Antibody changes against copper resistance signal peptide protein C

The target is copper resistance signal peptide protein C from Oxalobacteraceae.

Target sequence: MFNIRNIRQIGVAALVTLVATSAFAHPSLVESTPKDNSEGPAPAKIELRFSENLTKQFSGANLIMAEMPGMGAMKMAAKIGGTDDPKVMVLTPNQPLTPGKYNVEWRAVSTDTHPITGKITFTVK

Starting antibody Fv, numbered sequentially along each chain: VH: QVQLQQSGPRLVRPSQTLSLTCAISGDSVSSTSSVWSWIRQSPSRGLEWLGRTYYASEWSNDYAVSVKSRITVNPDTSRNQFTLQLNSVTPEDTALYYCARGENHVIPTHFDYWGQGTLVTVSS VL: QSALTQPASVSGSPGQSITISCTGTSSDVARMAFASWYQQHPDKAPKVLLYDATKRASGVSSRFSGSKSGNTASLTISGLQAEDQADYHCSSLADRNTFVFGGGTKLTVL

Here is the predicted structure of the unmutated complex.
Amino acid sequence: MFNIRNIRQIGVAALVTLVATSAFAHPSLVESTPKDNSEGPAPAKIELRFSENLTKQFSGANLIMAEMPGMGAMKMAAKIGGTDDPKVMVLTPNQPLTPGKYNVEWRAVSTDTHPITGKITFTVK
Amino acid sequence: QVQLQQSGPRLVRPSQTLSLTCAISGDSVSSTSSVWSWIRQSPSRGLEWLGRTYYASEWSNDYAVSVKSRITVNPDTSRNQFTLQLNSVTPEDTALYYCARGENHVIPTHFDYWGQGTLVTVSS
Amino acid sequence: QSALTQPASVSGSPGQSITISCTGTSSDVARMAFASWYQQHPDKAPKVLLYDATKRASGVSSRFSGSKSGNTASLTISGLQAEDQADYHCSSLADRNTFVFGGGTKLTVL
């Protein structure tokens, strides 16, 4: 039963593979500092590197301290900037981060593409 | 349900300060999920965003370049409201003024709740 | 002055579809992904219809739809009804922290 479906699906999969390559224009997060799901010391800045040049003017992120017992989740004030590399977005917290779990919710926009959102999480010890 | 109720004087003399208040129900002015804006409307300029205030571990403001030197938007957490002050008004500041809420996610992009509007006339 | 250009007026008959455009400058393709649309009846506050170019606000009829192509966002109203007669405004970011509105479009339903 699977052999007959596999033979026919192989032919169809070749056509689907060609269609899938047309979606590569979306900006994606390539790496971050701190790394996603990492633990470490409080960062002085948070760097997000994307697969494409950002439209810096319309790209951004929020830094959020995650909910704790007795305290709701809290958006943290941070300055949004960049580097000489147009693929990099930098968040600089206005105050040193205290120990706890943090989320960075980002939105990346490149020329002629649909905006993409995502999140990283890190823990400050 | 979120509701925005505006108040303030409707007549202001040139060179004086225009002051308006927006009272909030169904949300908190200090909510980290919300951004609080002032927008005005006139026949000559249409809708014009003026500025905002929002809380993210501290209070922050952003203002339109056209009014940046004259505008202040302040929260009042004890009364759950926010205010507009526009200094040194001229007749060109005559407009219908709205307060509005936006979502404070990554980048606020729209205004989902609006006050009823206050027509402010600046004349002698 | 507005950086977003809308037609001053459009008209249509009940049951028809109409499209209202909102065009930025040629360098503004990225920001049109954040276009929002507002309906304003006489003597009423604006009401959000669409945001992020294509997403409908809560409670807004599926007769209202949005699209984006290049530096132009578009609002399409299908199955025109008399109560759709109103002013329509587009808005987008001027930058990540500030906003701009188009000049507005008066829709007449004949």

All structures and binding outcomes here are computed predictions, not measurements.

Round 1. Problem: Heavy-chain Glu58 contacts target Ala77 and Asn94, and light-chain Phe34 lies against target Phe58, Arg107, Val109 and Pro115. Would E58Y/F34E bind less well than the parent, meaning the best design so far? Solution: Yes, it is predicted to bind less well, and the parent stays. No reliable pose emerges. Trading an aromatic ring for a charge may spoil packing, but either change could be responsible.

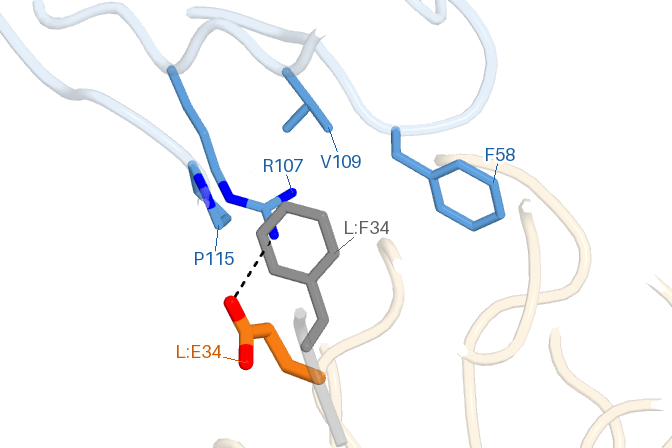
Light-chain F34E, old side chain gray and new orange, with target Phe58, Arg107, Val109 and Pro115 in blue. Each close-up shows one of several predicted models, with close polar atoms joined by dashes; the text counts only contacts that most of the models share.

Round 2. Problem: The backbone of heavy-chain His105, in CDR-H3, hydrogen-bonds to target Asn62. Should H105Y go into affinity maturation? Solution: Yes; predicted binding improves, and this becomes the parent. The tyrosine only grazes target Asn62 and Lys75, while light-chain Val29 gains contact with target Thr113. These contacts do not clearly explain the gain.

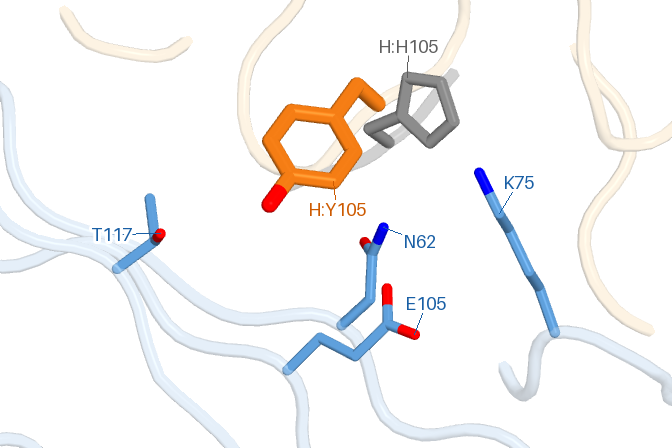
Heavy-chain H105Y with target Asn62, Lys75, Glu105 and Thr117.

Round 3. Problem: Heavy-chain Tyr105 grazes target Asn62 and Lys75. Light-chain Arg31 meets target Phe58, and light-chain Phe34 meets target Arg107, Val109 and Pro115. Is Y105S/R31L/F34W bad news for binding? Solution: Yes, predicted binding suffers greatly, and the changes are dropped. The antibody cannot be placed with confidence. Tryptophan may be too bulky here, though its effect is not isolated.

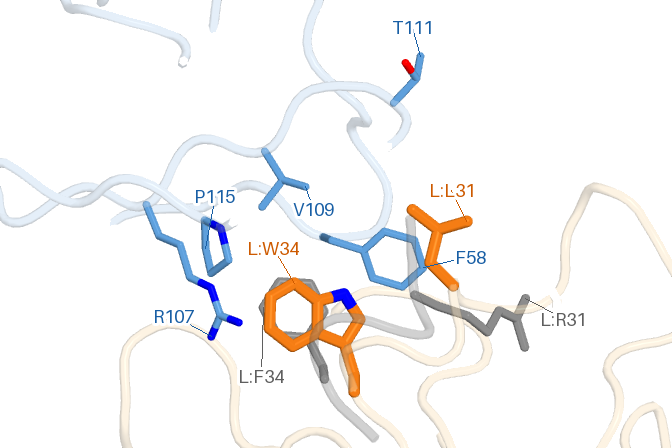
Light-chain R31L/F34W with target Phe58, Arg107, Val109 and Pro115.

Round 4. Problem: Light-chain Ala30, in CDR-L1, rests against target Thr55 and Phe58. State whether A30I is favourable or unfavourable for binding. Solution: Unfavourable in the prediction, so alanine stays. Isoleucine touches the same residues, while light-chain Val29 loses target Thr113. The larger, branched side chain may nudge the loop without reaching any new partner.

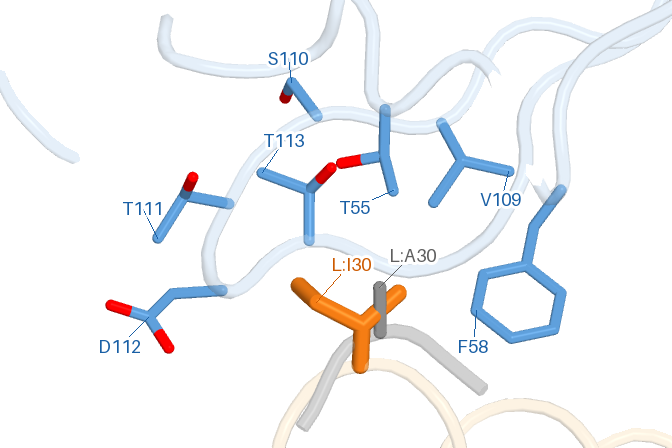
Light-chain A30I with target Thr55, Phe58 and Thr113.

Round 5. Problem: In CDR-L3, light-chain Ala94 brushes target Phe58, and light-chain Asp95 brushes target Gln57 and Phe58. Light-chain Arg96 hydrogen-bonds to the target backbone at Lys56, Gln57 and Ser59 and touches target Ile80. Is complex formation favoured or disfavoured by A94K/D95N/R96P? Solution: Strongly disfavoured in the model, and the parent stays. No dependable pose results. Proline lacks both arginine's side-chain donors and a backbone NH, a plausible cause, although the other changes may contribute.

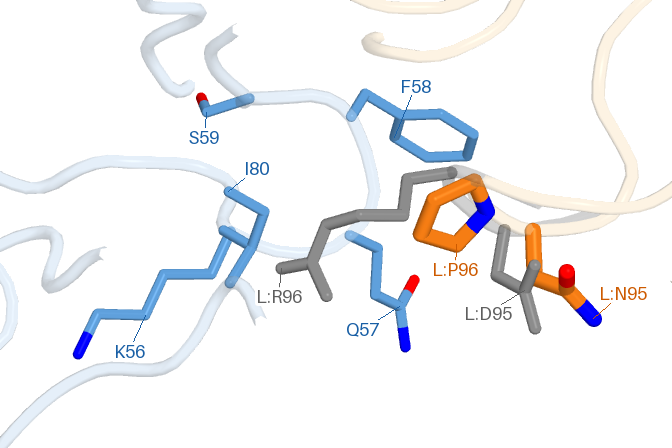
Light-chain D95N/R96P with target Lys56, Gln57, Phe58, Ser59 and Ile80.

Round 6. Problem: Heavy-chain Thr32, in CDR-H1, skims target Lys75, and light-chain Phe34 contacts target Arg107, Val109 and Pro115. Rank T32D/F34Y against the parent: which binds more strongly? Solution: The variant is predicted to be stronger and becomes the parent. The aspartate packs against and hydrogen-bonds with target Lys75. The tyrosine keeps the ring's contacts, adds packing against target Phe58 and hydrogen-bonds to its backbone. Light-chain Asp52 gains a salt bridge to target Arg107, while light-chain Val29 and Ala30 lose target Thr113 and Phe58, respectively. The new polar contacts probably outweigh these losses, but neither change earns sole credit.

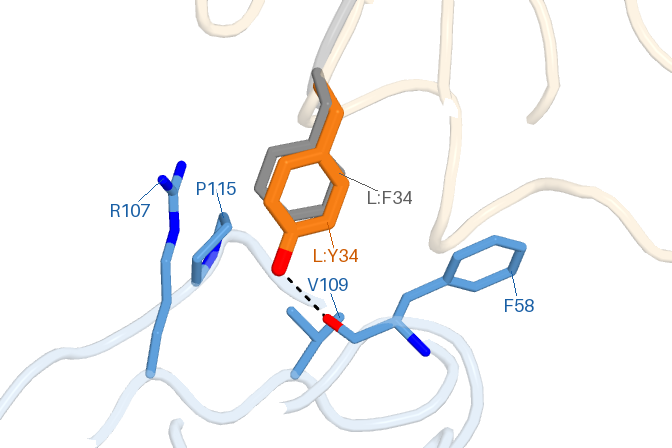
Light-chain F34Y with target Phe58, Arg107, Val109 and Pro115.

Round 7. Problem: The backbone of heavy-chain Asn104 hydrogen-bonds to target Lys75. Light-chain Arg31 and Tyr34 both engage target Phe58, and the tyrosine also covers target Arg107, Val109 and Pro115. Would N104I/R31N/Y34T bind less well than the parent? Solution: Yes, far less well by prediction, so it is discarded. Its pose is uncertain. Shortening both light-chain residues may strip away packing around target Phe58, though the heavy-chain change could also matter.

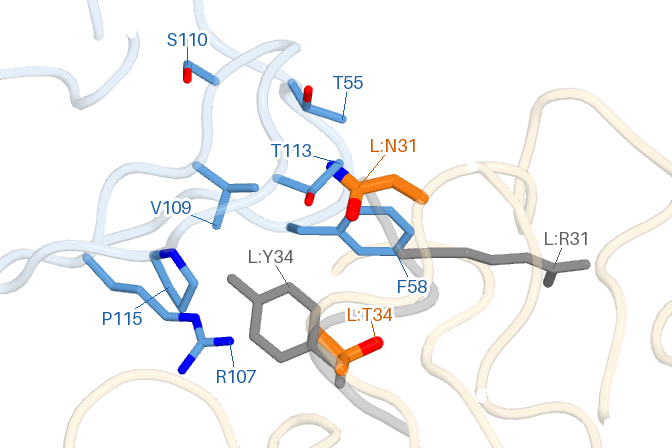
Light-chain R31N/Y34T with target Phe58, Arg107, Val109 and Pro115.

Round 8. Problem: Heavy-chain Thr109 lightly touches target Arg107. Light-chain Tyr34 engages target Phe58, Arg107, Val109 and Pro115, and light-chain Arg96 bonds to the target backbone at Lys56, Gln57, Ser59 and Ile80. Should T109D/Y34A/R96P go into affinity maturation? Solution: No; it severely undermines predicted binding. No trustworthy pose is found. Losing the tyrosine and arginine together plausibly removes much of the light chain's grip, but the individual effects are unknown.

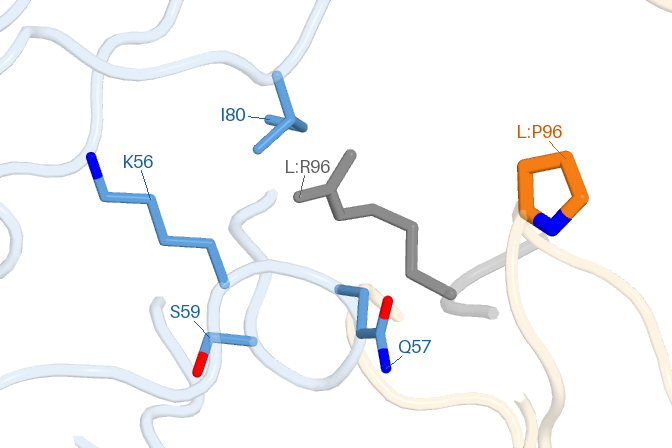
Light-chain R96P, laid onto the parent's pose, with target Lys56, Gln57, Ser59 and Ile80.

Round 9. Problem: Heavy-chain Asn104 bonds through its backbone to target Lys75, light-chain Val29 grazes target Thr111, and light-chain Phe99 makes no consistent contact. Is N104D/V29A/F99Y bad news for binding? Solution: No, good news: predicted binding rises, and all three changes are kept. The aspartate forms a salt bridge with target Lys75, and heavy-chain Ile107 gains contact with target Arg107. Neither new light-chain residue holds a target contact, so charge pairing is the likeliest explanation, though it is not tested alone.

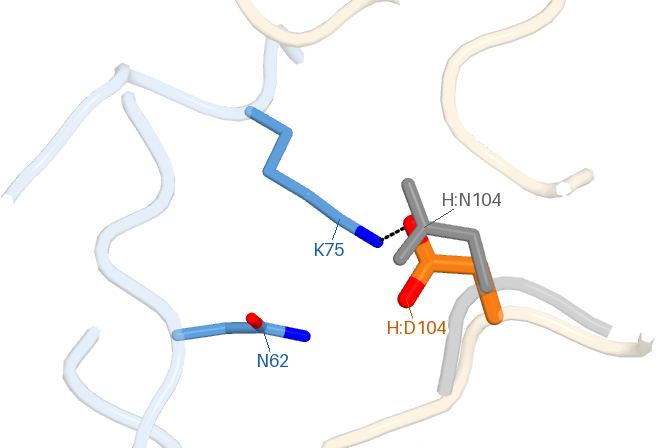
Heavy-chain N104D with target Asn62 and Lys75.

Round 10. Problem: Light-chain Ala57, in CDR-L2, has no lasting contact with the target. State whether A57P is favourable or unfavourable. Solution: Neither; it looks neutral in the model, and the parent stays. Proline also makes no regular contact, which probably explains why it is tolerated.

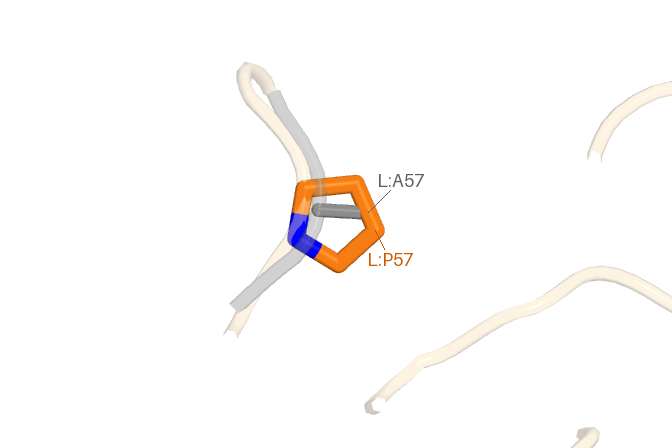
Light-chain A57P, with no target residue close enough to draw.

Round 11. Problem: Heavy-chain Val106 sits against the target's strand residues Ala61, Glu105, Trp106 and Arg107. Light-chain Tyr34 engages target Phe58, Arg107 and Pro115. Is complex formation favoured or disfavoured by V106T/Y34E? Solution: It is predicted to be strongly disfavoured, and neither change is kept. The model gives no convincing pose. Both changes put more polar groups at packing sites, where shedding water may be costly.

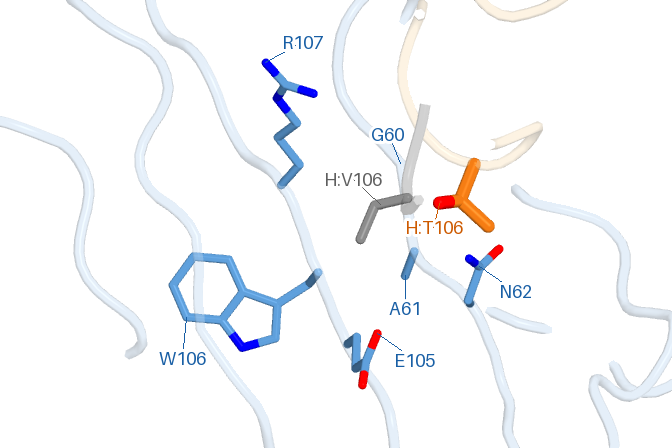
Heavy-chain V106T, laid onto the parent's pose, with target Ala61, Glu105, Trp106 and Arg107.

Round 12. Problem: Heavy-chain His110, in CDR-H3, makes no consistent target contact. Rank H110N against the parent: which binds more strongly? Solution: Neither; their predicted binding is about equal, so the parent stays. Asparagine likewise finds no partner on the target. Light-chain Arg96 gains a hydrogen bond to the backbone of target Ile80, without evident benefit.

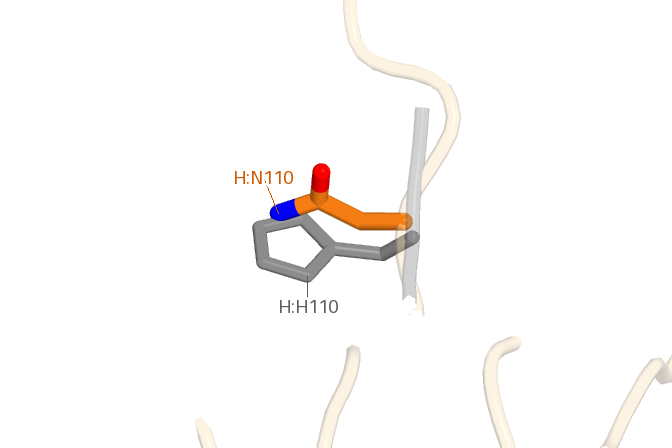
Heavy-chain H110N, with no target residue close enough to draw.

Round 13. Problem: Light-chain Tyr34 lies against target Phe58, Arg107 and Pro115 and hydrogen-bonds to the Phe58 backbone. Would Y34T bind less well than the parent? Solution: Yes, modelled binding weakens, and tyrosine stays. Threonine keeps only the packing against target Phe58, and the pose shifts. CDR-H3 gains contacts with target Ala61, Asn62 and Ile80, but CDR-H2 loses backbone hydrogen bonds to target Lys75 and Ala77. Threonine seems too short to span the patch that the ring covers.

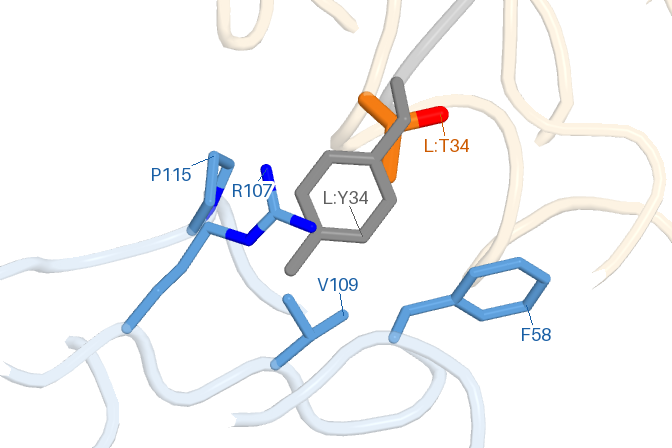
Light-chain Y34T with target Phe58, Arg107, Val109 and Pro115.

Round 14. Problem: Heavy-chain Thr109, in CDR-H3, just reaches target Arg107. Should T109V go into affinity maturation? Solution: No; predicted binding falls sharply. Valine holds no target contact, and heavy-chain Val106 loses target Glu105, although light-chain Arg96 gains a bond to the backbone of target Ile80. These small differences hardly explain so large a drop; the threonine hydroxyl may help shape the loop.

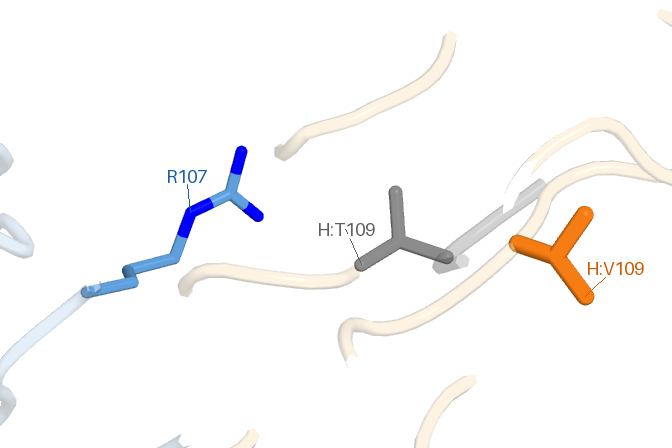
Heavy-chain T109V with target Arg107.

Round 15. Problem: Heavy-chain Tyr54 and His110 and light-chain Asp28 all lack regular target contacts. Is Y54S/H110N/D28E bad news for binding? Solution: No, good news: predicted binding rises, and the variant becomes the parent. Of the three, only the longer glutamate reaches the target, brushing Gln57 and Phe58, while heavy-chain Ile107 loses target Arg107. H110N alone looks neutral, which points to the other changes or the combination, but the contacts leave the gain unexplained.

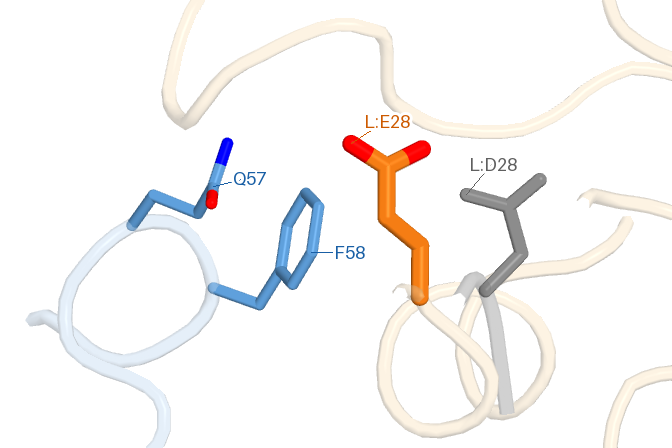
Light-chain D28E with target Gln57 and Phe58.

Round 16. Problem: Heavy-chain Ala56 touches target Lys75 and shares a backbone hydrogen bond with target Ala77. Heavy-chain Tyr105 now has no lasting target contact. State whether A56S/Y105P is favourable or unfavourable. Solution: Unfavourable by prediction, so the parent stays. Serine preserves alanine's contacts, and proline grazes target Asn62. Proline may constrain CDR-H3 awkwardly, but the two effects cannot be separated.

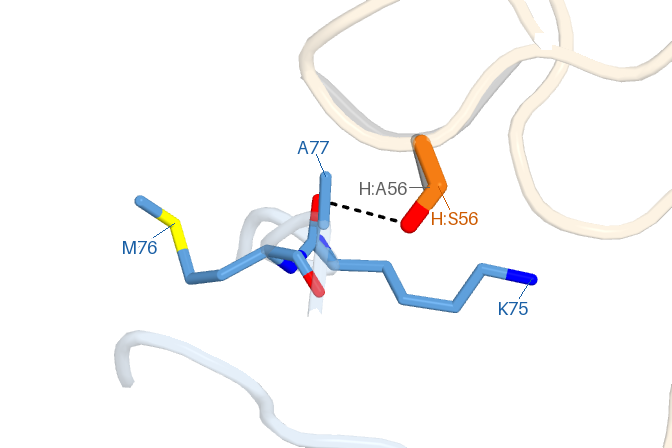
Heavy-chain A56S with target Lys75, Met76 and Ala77.

The best design comes from round 15 and carries heavy-chain T32D/Y54S/N104D/H105Y/H110N and light-chain D28E/V29A/F34Y/F99Y. It is predicted to bind far better than the starting antibody, with moderate confidence in the modelled interface.

Final sequence: VH: QVQLQQSGPRLVRPSQTLSLTCAISGDSVSSDSSVWSWIRQSPSRGLEWLGRTSYASEWSNDYAVSVKSRITVNPDTSRNQFTLQLNSVTPEDTALYYCARGEDYVIPTNFDYWGQGTLVTVSS VL: QSALTQPASVSGSPGQSITISCTGTSSEAARMAYASWYQQHPDKAPKVLLYDATKRASGVSSRFSGSKSGNTASLTISGLQAEDQADYHCSSLADRNTYVFGGGTKLTVL

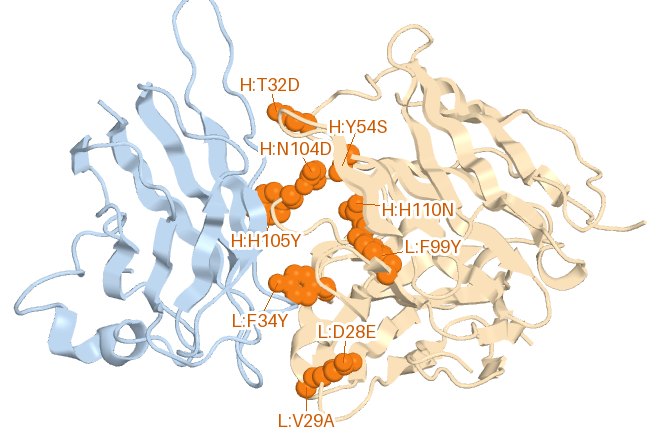
The final complex, target pale blue and antibody pale orange, with side chains that differ from the start as orange spheres.

On the light chain, the predictions favour tyrosine at position 34, whose ring covers target Phe58, Arg107 and Val109 and whose hydroxyl can bond to the target backbone. They also favour a small residue at light-chain position 30, and designs that keep light-chain Arg96 bonded to the target's Lys56 to Ser59 loop and light-chain Asp52 paired with target Arg107.

On the heavy chain, the favoured designs place aspartates at positions 32 and 104 around target Lys75, a nonpolar valine at 106 against the target's strands, and the backbone of positions 56 and 57 alongside target Lys75 to Ala77. Heavy-chain Tyr105 is preferred to histidine and Thr109 to valine, despite little direct contact.

The predictions argue against shortening light-chain Tyr34, putting isoleucine at light-chain position 30, or removing the hydroxyl of heavy-chain Thr109. More tentatively, because these appear only in combinations, they disfavour glutamate or tryptophan at light-chain 34, replacing light-chain Arg31, threonine at heavy-chain 106, and proline at light-chain 96 or heavy-chain 105.